How could an antibody hold a surface so rich in polar side chains that water already served it well? That was the problem posed by this site on a DUF4276 family protein from Bacteroidota, where helices and nearby loops mixed glutamines and charged groups with small nonpolar residues. Every structure and outcome here was computed, and none came from an experiment.

The target sequence: MGELKCVLLSDGSSDKVLLSVIKWVLDNHFPKQSFDCEYADFSFLRNPPNNGDVSNRIQKAKLLYNFDVVFYHRDAEDRDAGVLAQRTQEIQHQTPPEYQNCLVCVVPIKMMEAWLLIDEEAIKCAAGNRNYKDKLNLPSVQRLESIPNPKEVLHELLKTVKGPKGKLNVHEAVHLVADYIEDFSPLKNLAAFQAFEKATIECVEAILANKK

The starting antibody Fv: VH: EVQLQQSGPELVQPGASVKISCKTSGYIFSQQAMHWVKQSHGKSLEWIGGILPGYDIISYKQSFKDKATLTVDKSSSTAYMELNSLTSEDSAVYYCATNMFAYWGQGTLVTVSA VL: DILLTQSPAILSVSPGERVSFSCRASQSVGNYLHWFQQRINGSPRLLIEYVSKLRSGIPSRFSGSGSGTDFTLTINSVESEDIADYYCQQDNFNSSTFGSGTKLEIK

The two are predicted to dock like this:
Amino acid sequence: MGELKCVLLSDGSSDKVLLSVIKWVLDNHFPKQSFDCEYADFSFLRNPPNNGDVSNRIQKAKLLYNFDVVFYHRDAEDRDAGVLAQRTQEIQHQTPPEYQNCLVCVVPIKMMEAWLLIDEEAIKCAAGNRNYKDKLNLPSVQRLESIPNPKEVLHELLKTVKGPKGKLNVHEAVHLVADYIEDFSPLKNLAAFQAFEKATIECVEAILANKK
Amino acid sequence: EVQLQQSGPELVQPGASVKISCKTSGYIFSQQAMHWVKQSHGKSLEWIGGILPGYDIISYKQSFKDKATLTVDKSSSTAYMELNSLTSEDSAVYYCATNMFAYWGQGTLVTVSA
Amino acid sequence: DILLTQSPAILSVSPGERVSFSCRASQSVGNYLHWFQQRINGSPRLLIEYVSKLRSGIPSRFSGSGSGTDFTLTINSVESEDIADYYCQQDNFNSSTFGSGTKLEIK
Repeated sequence: MGELKCVLLSDGSSDKVLLSVIKWVLDNHFPKQSFDCEYADFSFLRNPPNNGDVSNRIQKAKLLYNFDVVFYHRDAEDRDAGVLAQRTQEIQHQTPPEYQNCLVCVVPIKMMEAWLLIDEEAIKCAAGNRNYKDKLNLPSVQRLESIPNPKEVLHELLKTVKGPKGKLNVHEAVHLVADYIEDFSPLKNLAAFQAFEKATIECVEAILANKK
Repeated sequence: EVQLQQSGPELVQPGASVKISCKTSGYIFSQQAMHWVKQSHGKSLEWIGGILPGYDIISYKQSFKDKATLTVDKSSSTAYMELNSLTSEDSAVYYCATNMFAYWGQGTLVTVSA
Repeated sequence: DILLTQSPAILSVSPGERVSFSCRASQSVGNYLHWFQQRINGSPRLLIEYVSKLRSGIPSRFSGSGSGTDFTLTINSVESEDIADYYCQQDNFNSSTFGSGTKLEIK
């Protein structure tokens, strides 16, 4: 079978961190299928599409990356559980008809950092202190979608592991957490992850059925 | 062209159930929400609930939670709403509508007669 | 729950007149306010989304404006085909609300 090209677009935030999650879901559910996943970086364009311009961003991504599947990321915002569905249907509504067959919406509650708070060892490695002696107090998985500011929680854990005298590039460390997590299966209890996983399976199965 | 074709009118007795279908074409069923709306004679529109088929998300207005059940059949691109324990208060026209209510079915008249 | 109050309940106009429909929300809805037309024996039809964005295929005589809690639909020059009920709507997937409606009549 040929390789499928996947592209990640992130609306209002430049979070290629989700590529690790996407690759894990694809490999876990389609172990015999090869995928090439890229983040759509528009920073090199003279006139980049505006954030939130779903139609223009998808069209531009098609020209630059020639994808088979497009993952469109938008954070769910604050705590209203109904925002997951609302953000999803907004993206779908704004997507040109020719790309609706290959669209998967990714809408983490409340931010994508909630999805990184699942692996104590990944956090220790990302902070550059794999041998950190104390147990980290990670939030329970059941509470991840309830955390008011998961970004702040993750940043504080990384700083704690690094220690008071260390210098930490928090932005780089967050990307390393995602790279070091080998198993995202704890996220299968989260509503936003379940929705994303289900949509991914359905989209890819339909694409593979059409390519036969 | 987007089309939503609903099942025909229903005349039913109190206490019965009815299942209304909404067959769709001209768009990707799993990539659009499906909403259901009630309109009693001479009254405004009342949202019942919605479903995102590709994401397995279902939501109901609180007053319809025990009255309506939303399902889909992805293989036939058809959405369903079942109304149970019917009373005269349930007599109305029921509509299906897509994402952001952009396209609507023709409506299904449900009449509950004593 | 957000209440949408439309006024007046009935507007009676002559063809060619400018008409405005009012929708007031019980709390701010931001720009998540939409307008629908429903002709007699017809299904609702989306006219305007996000306060002022005219849907493709809708005549340019229709326009929308407003912010926060006060919103207006305007028909610049009423035509006979515009006889219908008009509804505003705020849409949250878990909690969608339609307004009480305004009926447009010809004198």

H: and L: mark the binder's heavy and light chains, and residues without a prefix belong to the target. Numbering is sequential along each chain and follows no antibody scheme.

We began in CDR-H1 with H:S30L, at a serine that only grazed Q92. The mutation was predicted to improve binding and became the running best. Leucine merely brushed Q92 and E202, but H:Q31 gained a hydrogen bond to Q92, and L:D91 one through its backbone to Q86. The benefit may therefore have been indirect.

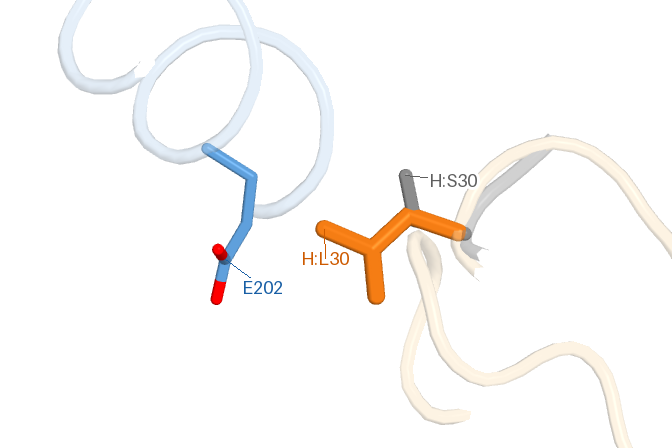
H:S30L beside E202, with the old side chain gray, the new one orange and target residues blue. In every panel, a dashed line is a polar contact in that particular model; the discussion ignores those that don't recur across predictions.

The next mutant combined H:I28H, H:N99Y and H:M100H. The isoleucine had rested on Q100 and N101, while in CDR-H3 the asparagine had hydrogen-bonded to Q89 and Q92 and the methionine had lain against Q89 and H93. Predicted affinity fell sharply. H:H28 added hydrogen bonds to N101 and the P97 backbone, but both new CDR-H3 residues lost touch with Q89, and L:D91 lost its hydrogen bond there. Disruption around Q89 plausibly outweighed the gains.

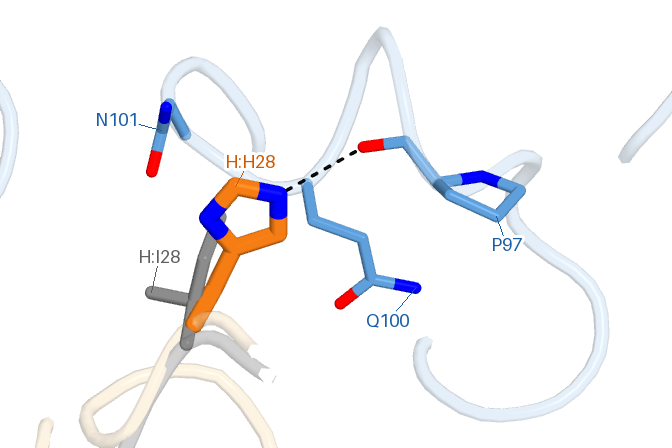
H:I28H with P97, Q100 and N101.

In CDR-H2 came H:L52F with H:Y55W. The leucine had packed against A85 and T88; the tyrosine had nestled among T88, C105, A195 and A199, hydrogen-bonding to the C105 backbone. This mutant was far inferior by the score, and no reliable pose emerged. The larger rings may have overfilled the space, though the pair could not show which was responsible.

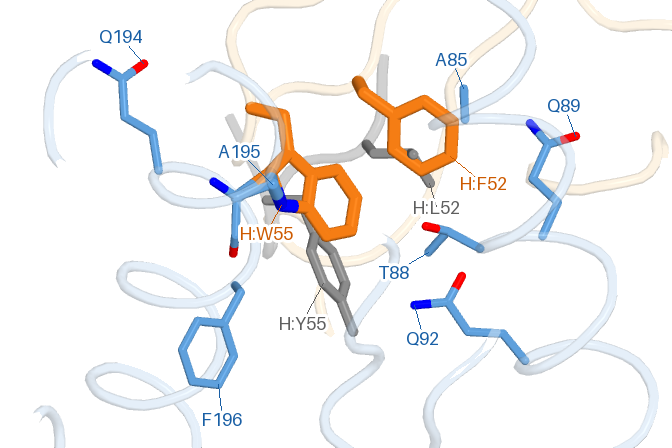
H:L52F and H:Y55W with target residues including A85, T88 and A195.

H:L30H was then paired with L:F93N in CDR-L3. The leucine had skimmed Q92 and E202, whereas the phenylalanine had covered A85, Q86 and Q89, its backbone bonded to Q86. The pair was expected to hurt badly, and the complex could not be modelled with confidence. Losing the ring's broad contact seemed the likelier cause, but neither mutation was isolated.

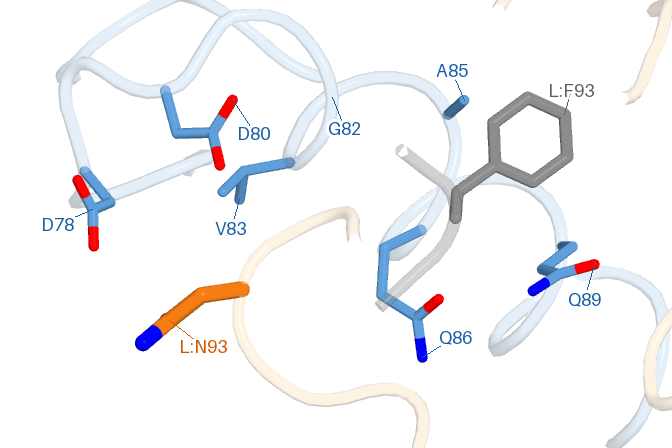
L:F93N laid onto the earlier pose, near A85, Q86 and Q89.

H:M100R stood alone, replacing the methionine that packed against Q89 and H93 and hydrogen-bonded to Q89 through its backbone. It was predicted to impair binding severely, leaving no dependable pose. Methionine's flexible, nonpolar chain probably suited a space where a polar or charged group was costly to bury.

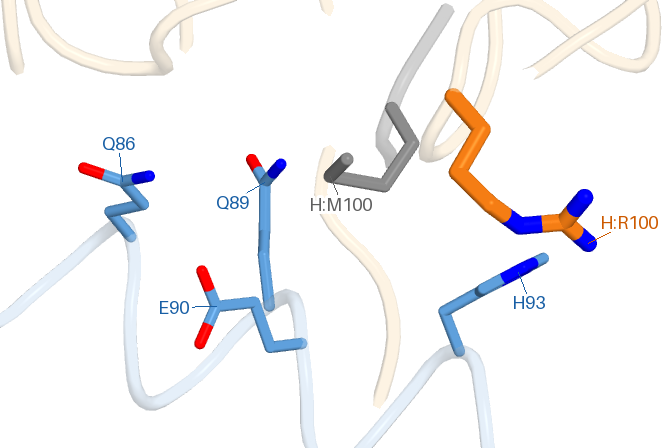
H:M100R with Q86, Q89, E90 and H93.

Next were H:I28T, at the isoleucine touching Q100 and N101, and L:N94D, at a CDR-L3 asparagine resting on G82. Predicted affinity rose, and both were carried forward. Threonine kept only Q100, and aspartate stayed on G82. Nearby, H:Q32 picked up contacts with Q92 and Q100 as H:Q31 gave some up, and H:G54 formed a backbone hydrogen bond with A199. The loops may have settled more comfortably, but neither mutation could claim the credit.

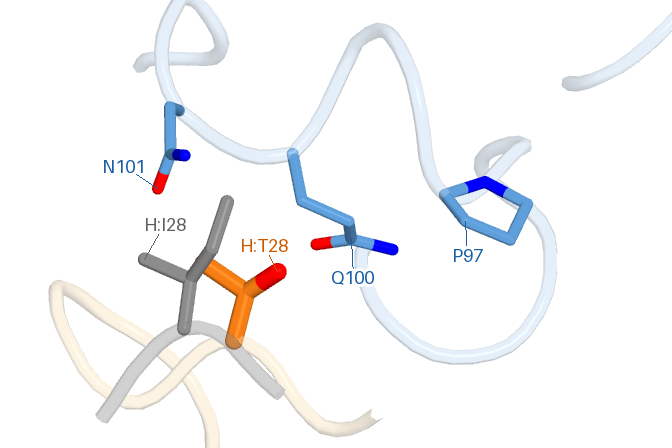
H:I28T with P97, Q100 and N101.

L:F93Q returned to the phenylalanine spread over A85, Q86 and Q89, this time as a lone mutation. It was far inferior by the score and gave no trustworthy pose. Both amides tried here had now fared poorly, suggesting that this patch favored a broad nonpolar face over extra hydrogen-bonding groups.

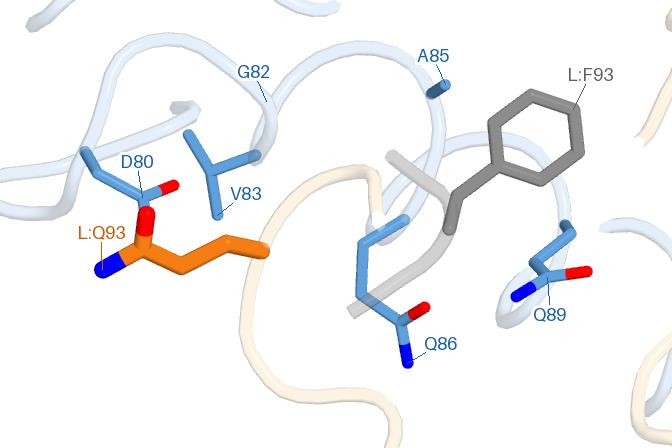
L:F93Q laid onto the earlier pose, near V83, A85, Q86 and Q89.

Next door, L:N92R replaced an asparagine in only glancing contact with D80, G82 and Q86. The mutation was expected to hurt. Arginine found no lasting partner, while L:D91 lost its hydrogen bond to Q89 and L:F93 its packing on A85. With these neighbors, the long side chain seemed to unsettle the loop.

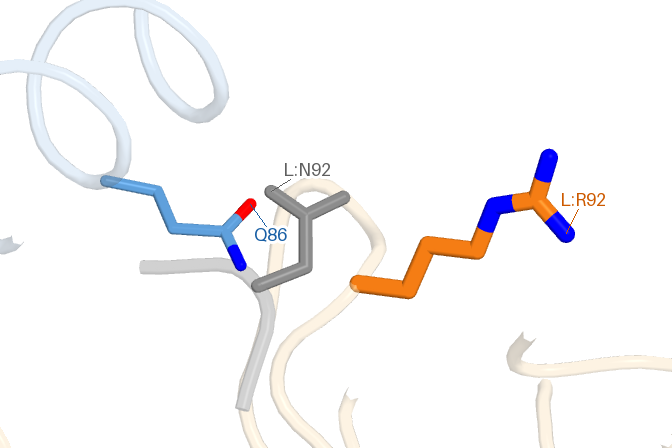
L:N92R near Q86, with the old binder laid onto the new pose.

H:Y55W was then tried by itself, at the tyrosine held among T88, C105, A195 and A199. Predicted affinity dropped steeply, and the pose was again uncertain. Tryptophan was thus enough to do the damage without H:L52F. It was bulkier and lacked the hydroxyl that presumably reached the C105 backbone, and either difference could have mattered.

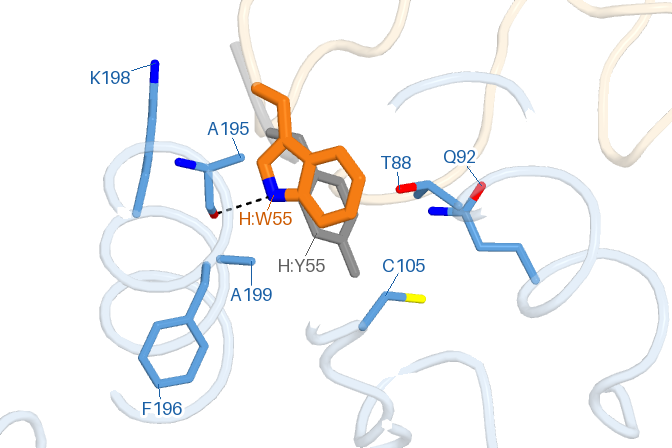
H:Y55W with target residues including T88, C105, A195 and A199.

In the light-chain framework, L:E49T replaced a glutamate hydrogen-bonded to H93. This was predicted to impair binding. Threonine made no consistent contact, probably because it was too short to reach the histidine. Even a residue outside the CDRs could evidently contribute.

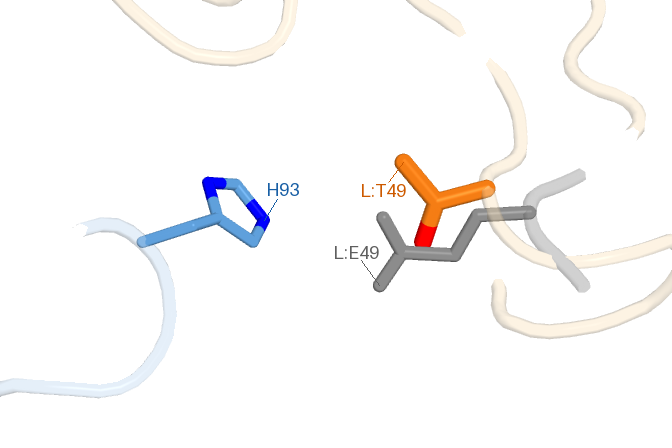
L:E49T with H93.

H:T28I, H:N99G and L:D94G came together. The threonine had touched Q100, the asparagine had packed on Q89 and bonded to its backbone, and the aspartate had sat on G82. Predicted affinity was essentially unchanged, so the running best stayed. Isoleucine regained N101 and H:Q31 gained contacts with Q92 and Q100, while the glycines contributed almost nothing. Gains may have offset losses, and H:N99 was apparently dispensable in this combination.

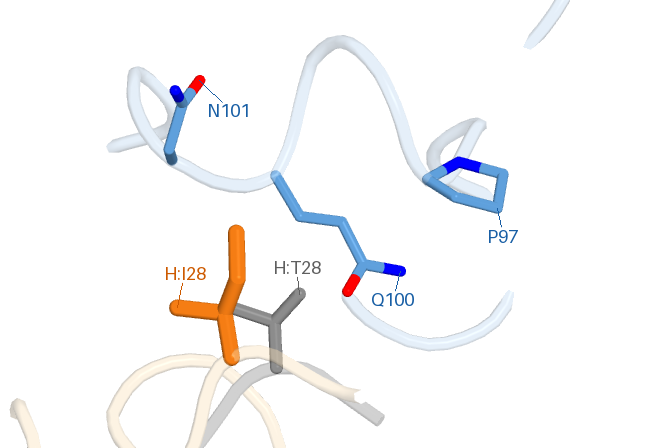
H:T28I with P97, Q100 and N101.

In CDR-L2, L:Y50W enlarged a tyrosine that scarcely reached E90. The mutant was about level by the score and was not kept. Tryptophan did pack against H93, so an added contact was no guarantee of a predicted gain; the contacts did not reveal why.

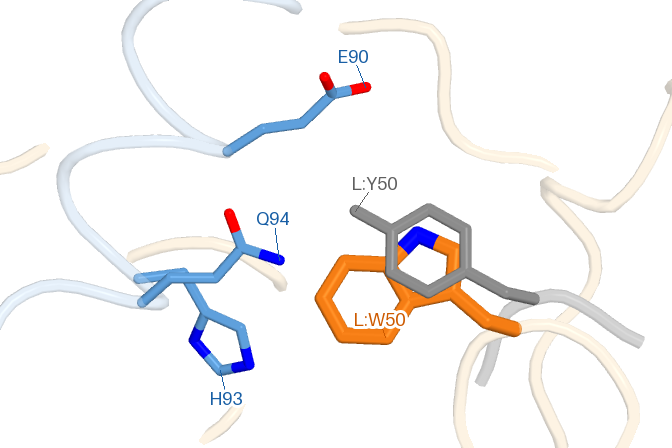
L:Y50W with E90, H93 and Q94.

H:L30S and L:D91S followed, replacing the leucine that brushed E202 and the CDR-L3 aspartate hydrogen-bonded to Q89. Together they were predicted to impair binding greatly. The antibody shifted on the target, L:S91 bonded to the backbone of H93, and CDR-H1 lost several contacts with Q92 and Q100. Undoing the earlier leucine mutation while releasing Q89 may have let the pose slip.

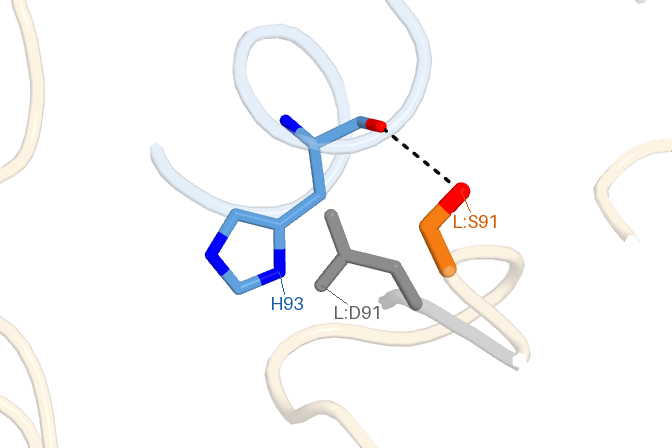
L:D91S near H93, with the old binder laid onto the new pose.

Then H:Q32M, L:D91S and L:N92R were combined. H:Q32 had touched Q92 and hydrogen-bonded to Q100, L:D91 had bonded to Q89, and L:N92 had lightly met D80, G82 and Q86. The combination was expected to help, and it became the running best. Methionine had no steady contact, but H:Q31 strengthened its ties to Q92 and Q100, and both L:S91 and L:R92 hydrogen-bonded to R87 through their backbones. Each light-chain mutation had appeared in an inferior mutant before. Perhaps together they let the loop reseat, although a role for H:Q32M could not be excluded.

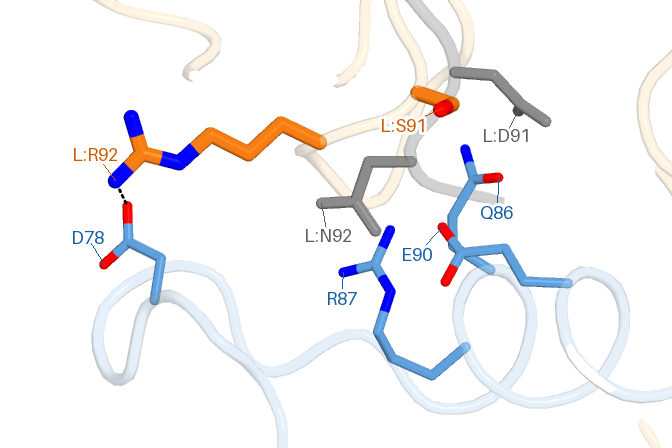
L:D91S and L:N92R with D78, Q86, R87 and E90, the old binder laid onto the new pose.

Another mutant carried H:L30R, H:Q31Y and H:N99Y. The leucine now lay against C203, the glutamine bonded to Q92 and the backbones of Q100 and L103, and the asparagine contacted Q89 and Q92. Predicted affinity fell a long way. H:Y31 still packed but made no hydrogen bonds, and the other new residues hardly reached the target. Bonds from H:H35 and H:M100 to Q89, and from L:E49 to H93, also vanished. Since glycine had been tolerated at H:99 and both mutants with tyrosine there fared poorly, crowding was a plausible contributor.

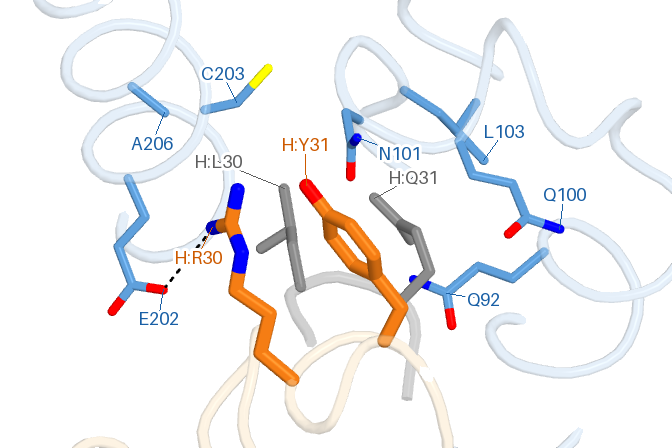
H:L30R and H:Q31Y with target residues including Q92, Q100, L103 and C203.

H:G54A in CDR-H2 was paired with L:S96T in CDR-L3. The glycine had hovered near K198, A199 and E202, and the serine had hydrogen-bonded to Q86. This mutant was superior by the score, and both mutations were kept. Alanine restored the backbone hydrogen bond with A199, while threonine only grazed Q86. L:F93 gained packing on V83 and L:D94 a backbone bond with G82, though H:Q31 shed some contacts. The added methyl groups may have steadied the loops, but their shares could not be separated.

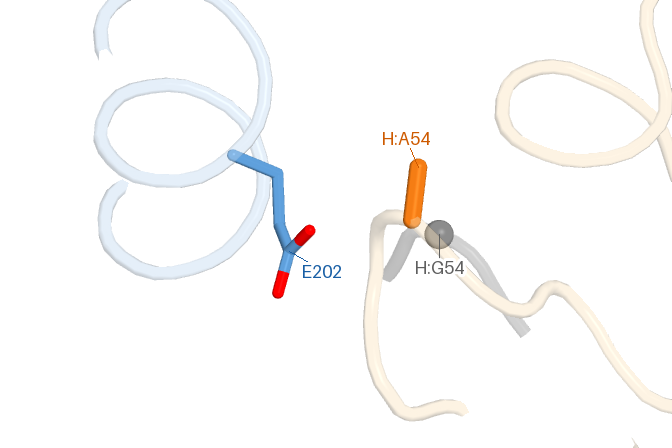
H:G54A beside E202.

That mutant was the best overall, far superior to the start by the score and with a confidently modelled interface. It carried H:I28T, H:S30L, H:Q32M, H:G54A, L:D91S, L:N92R, L:N94D and L:S96T.

Its sequence: VH: EVQLQQSGPELVQPGASVKISCKTSGYTFLQMAMHWVKQSHGKSLEWIGGILPAYDIISYKQSFKDKATLTVDKSSSTAYMELNSLTSEDSAVYYCATNMFAYWGQGTLVTVSA VL: DILLTQSPAILSVSPGERVSFSCRASQSVGNYLHWFQQRINGSPRLLIEYVSKLRSGIPSRFSGSGSGTDFTLTINSVESEDIADYYCQQSRFDSTTFGSGTKLEIK

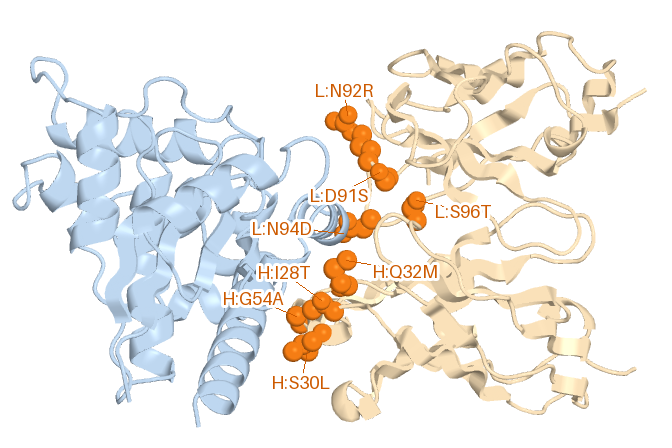
The whole final complex, with the target pale blue, the binder pale orange and side chains that differ from the start as orange spheres.

So what did this target want? The predictions most clearly favored tyrosine at H:55, packed among T88, C105, A195 and A199 and bonded to the C105 backbone; methionine at H:100 against H93; and phenylalanine at L:93, which ended up on D80 and V83. They also favored a glutamate at L:49, long enough to reach H93.

Around these, the preferred design relied heavily on backbone hydrogen bonds. H:A54 met A199, H:Q31 met Q92, L:S91 and L:R92 met R87, and L:D94 bonded to the backbones of L84, A85 and Q86, as a carboxylate can at the start of a helix. Leucine was favored over serine at H:30, while the other retained mutations were supported only in their combinations.

The predictions argued against tryptophan at H:55, arginine at H:100, polar amides at L:93 and a short side chain at L:49, and less directly against bulk at H:99. They favored keeping the well-fitted nonpolar and aromatic anchors, and judging neighboring CDR-L3 mutations together.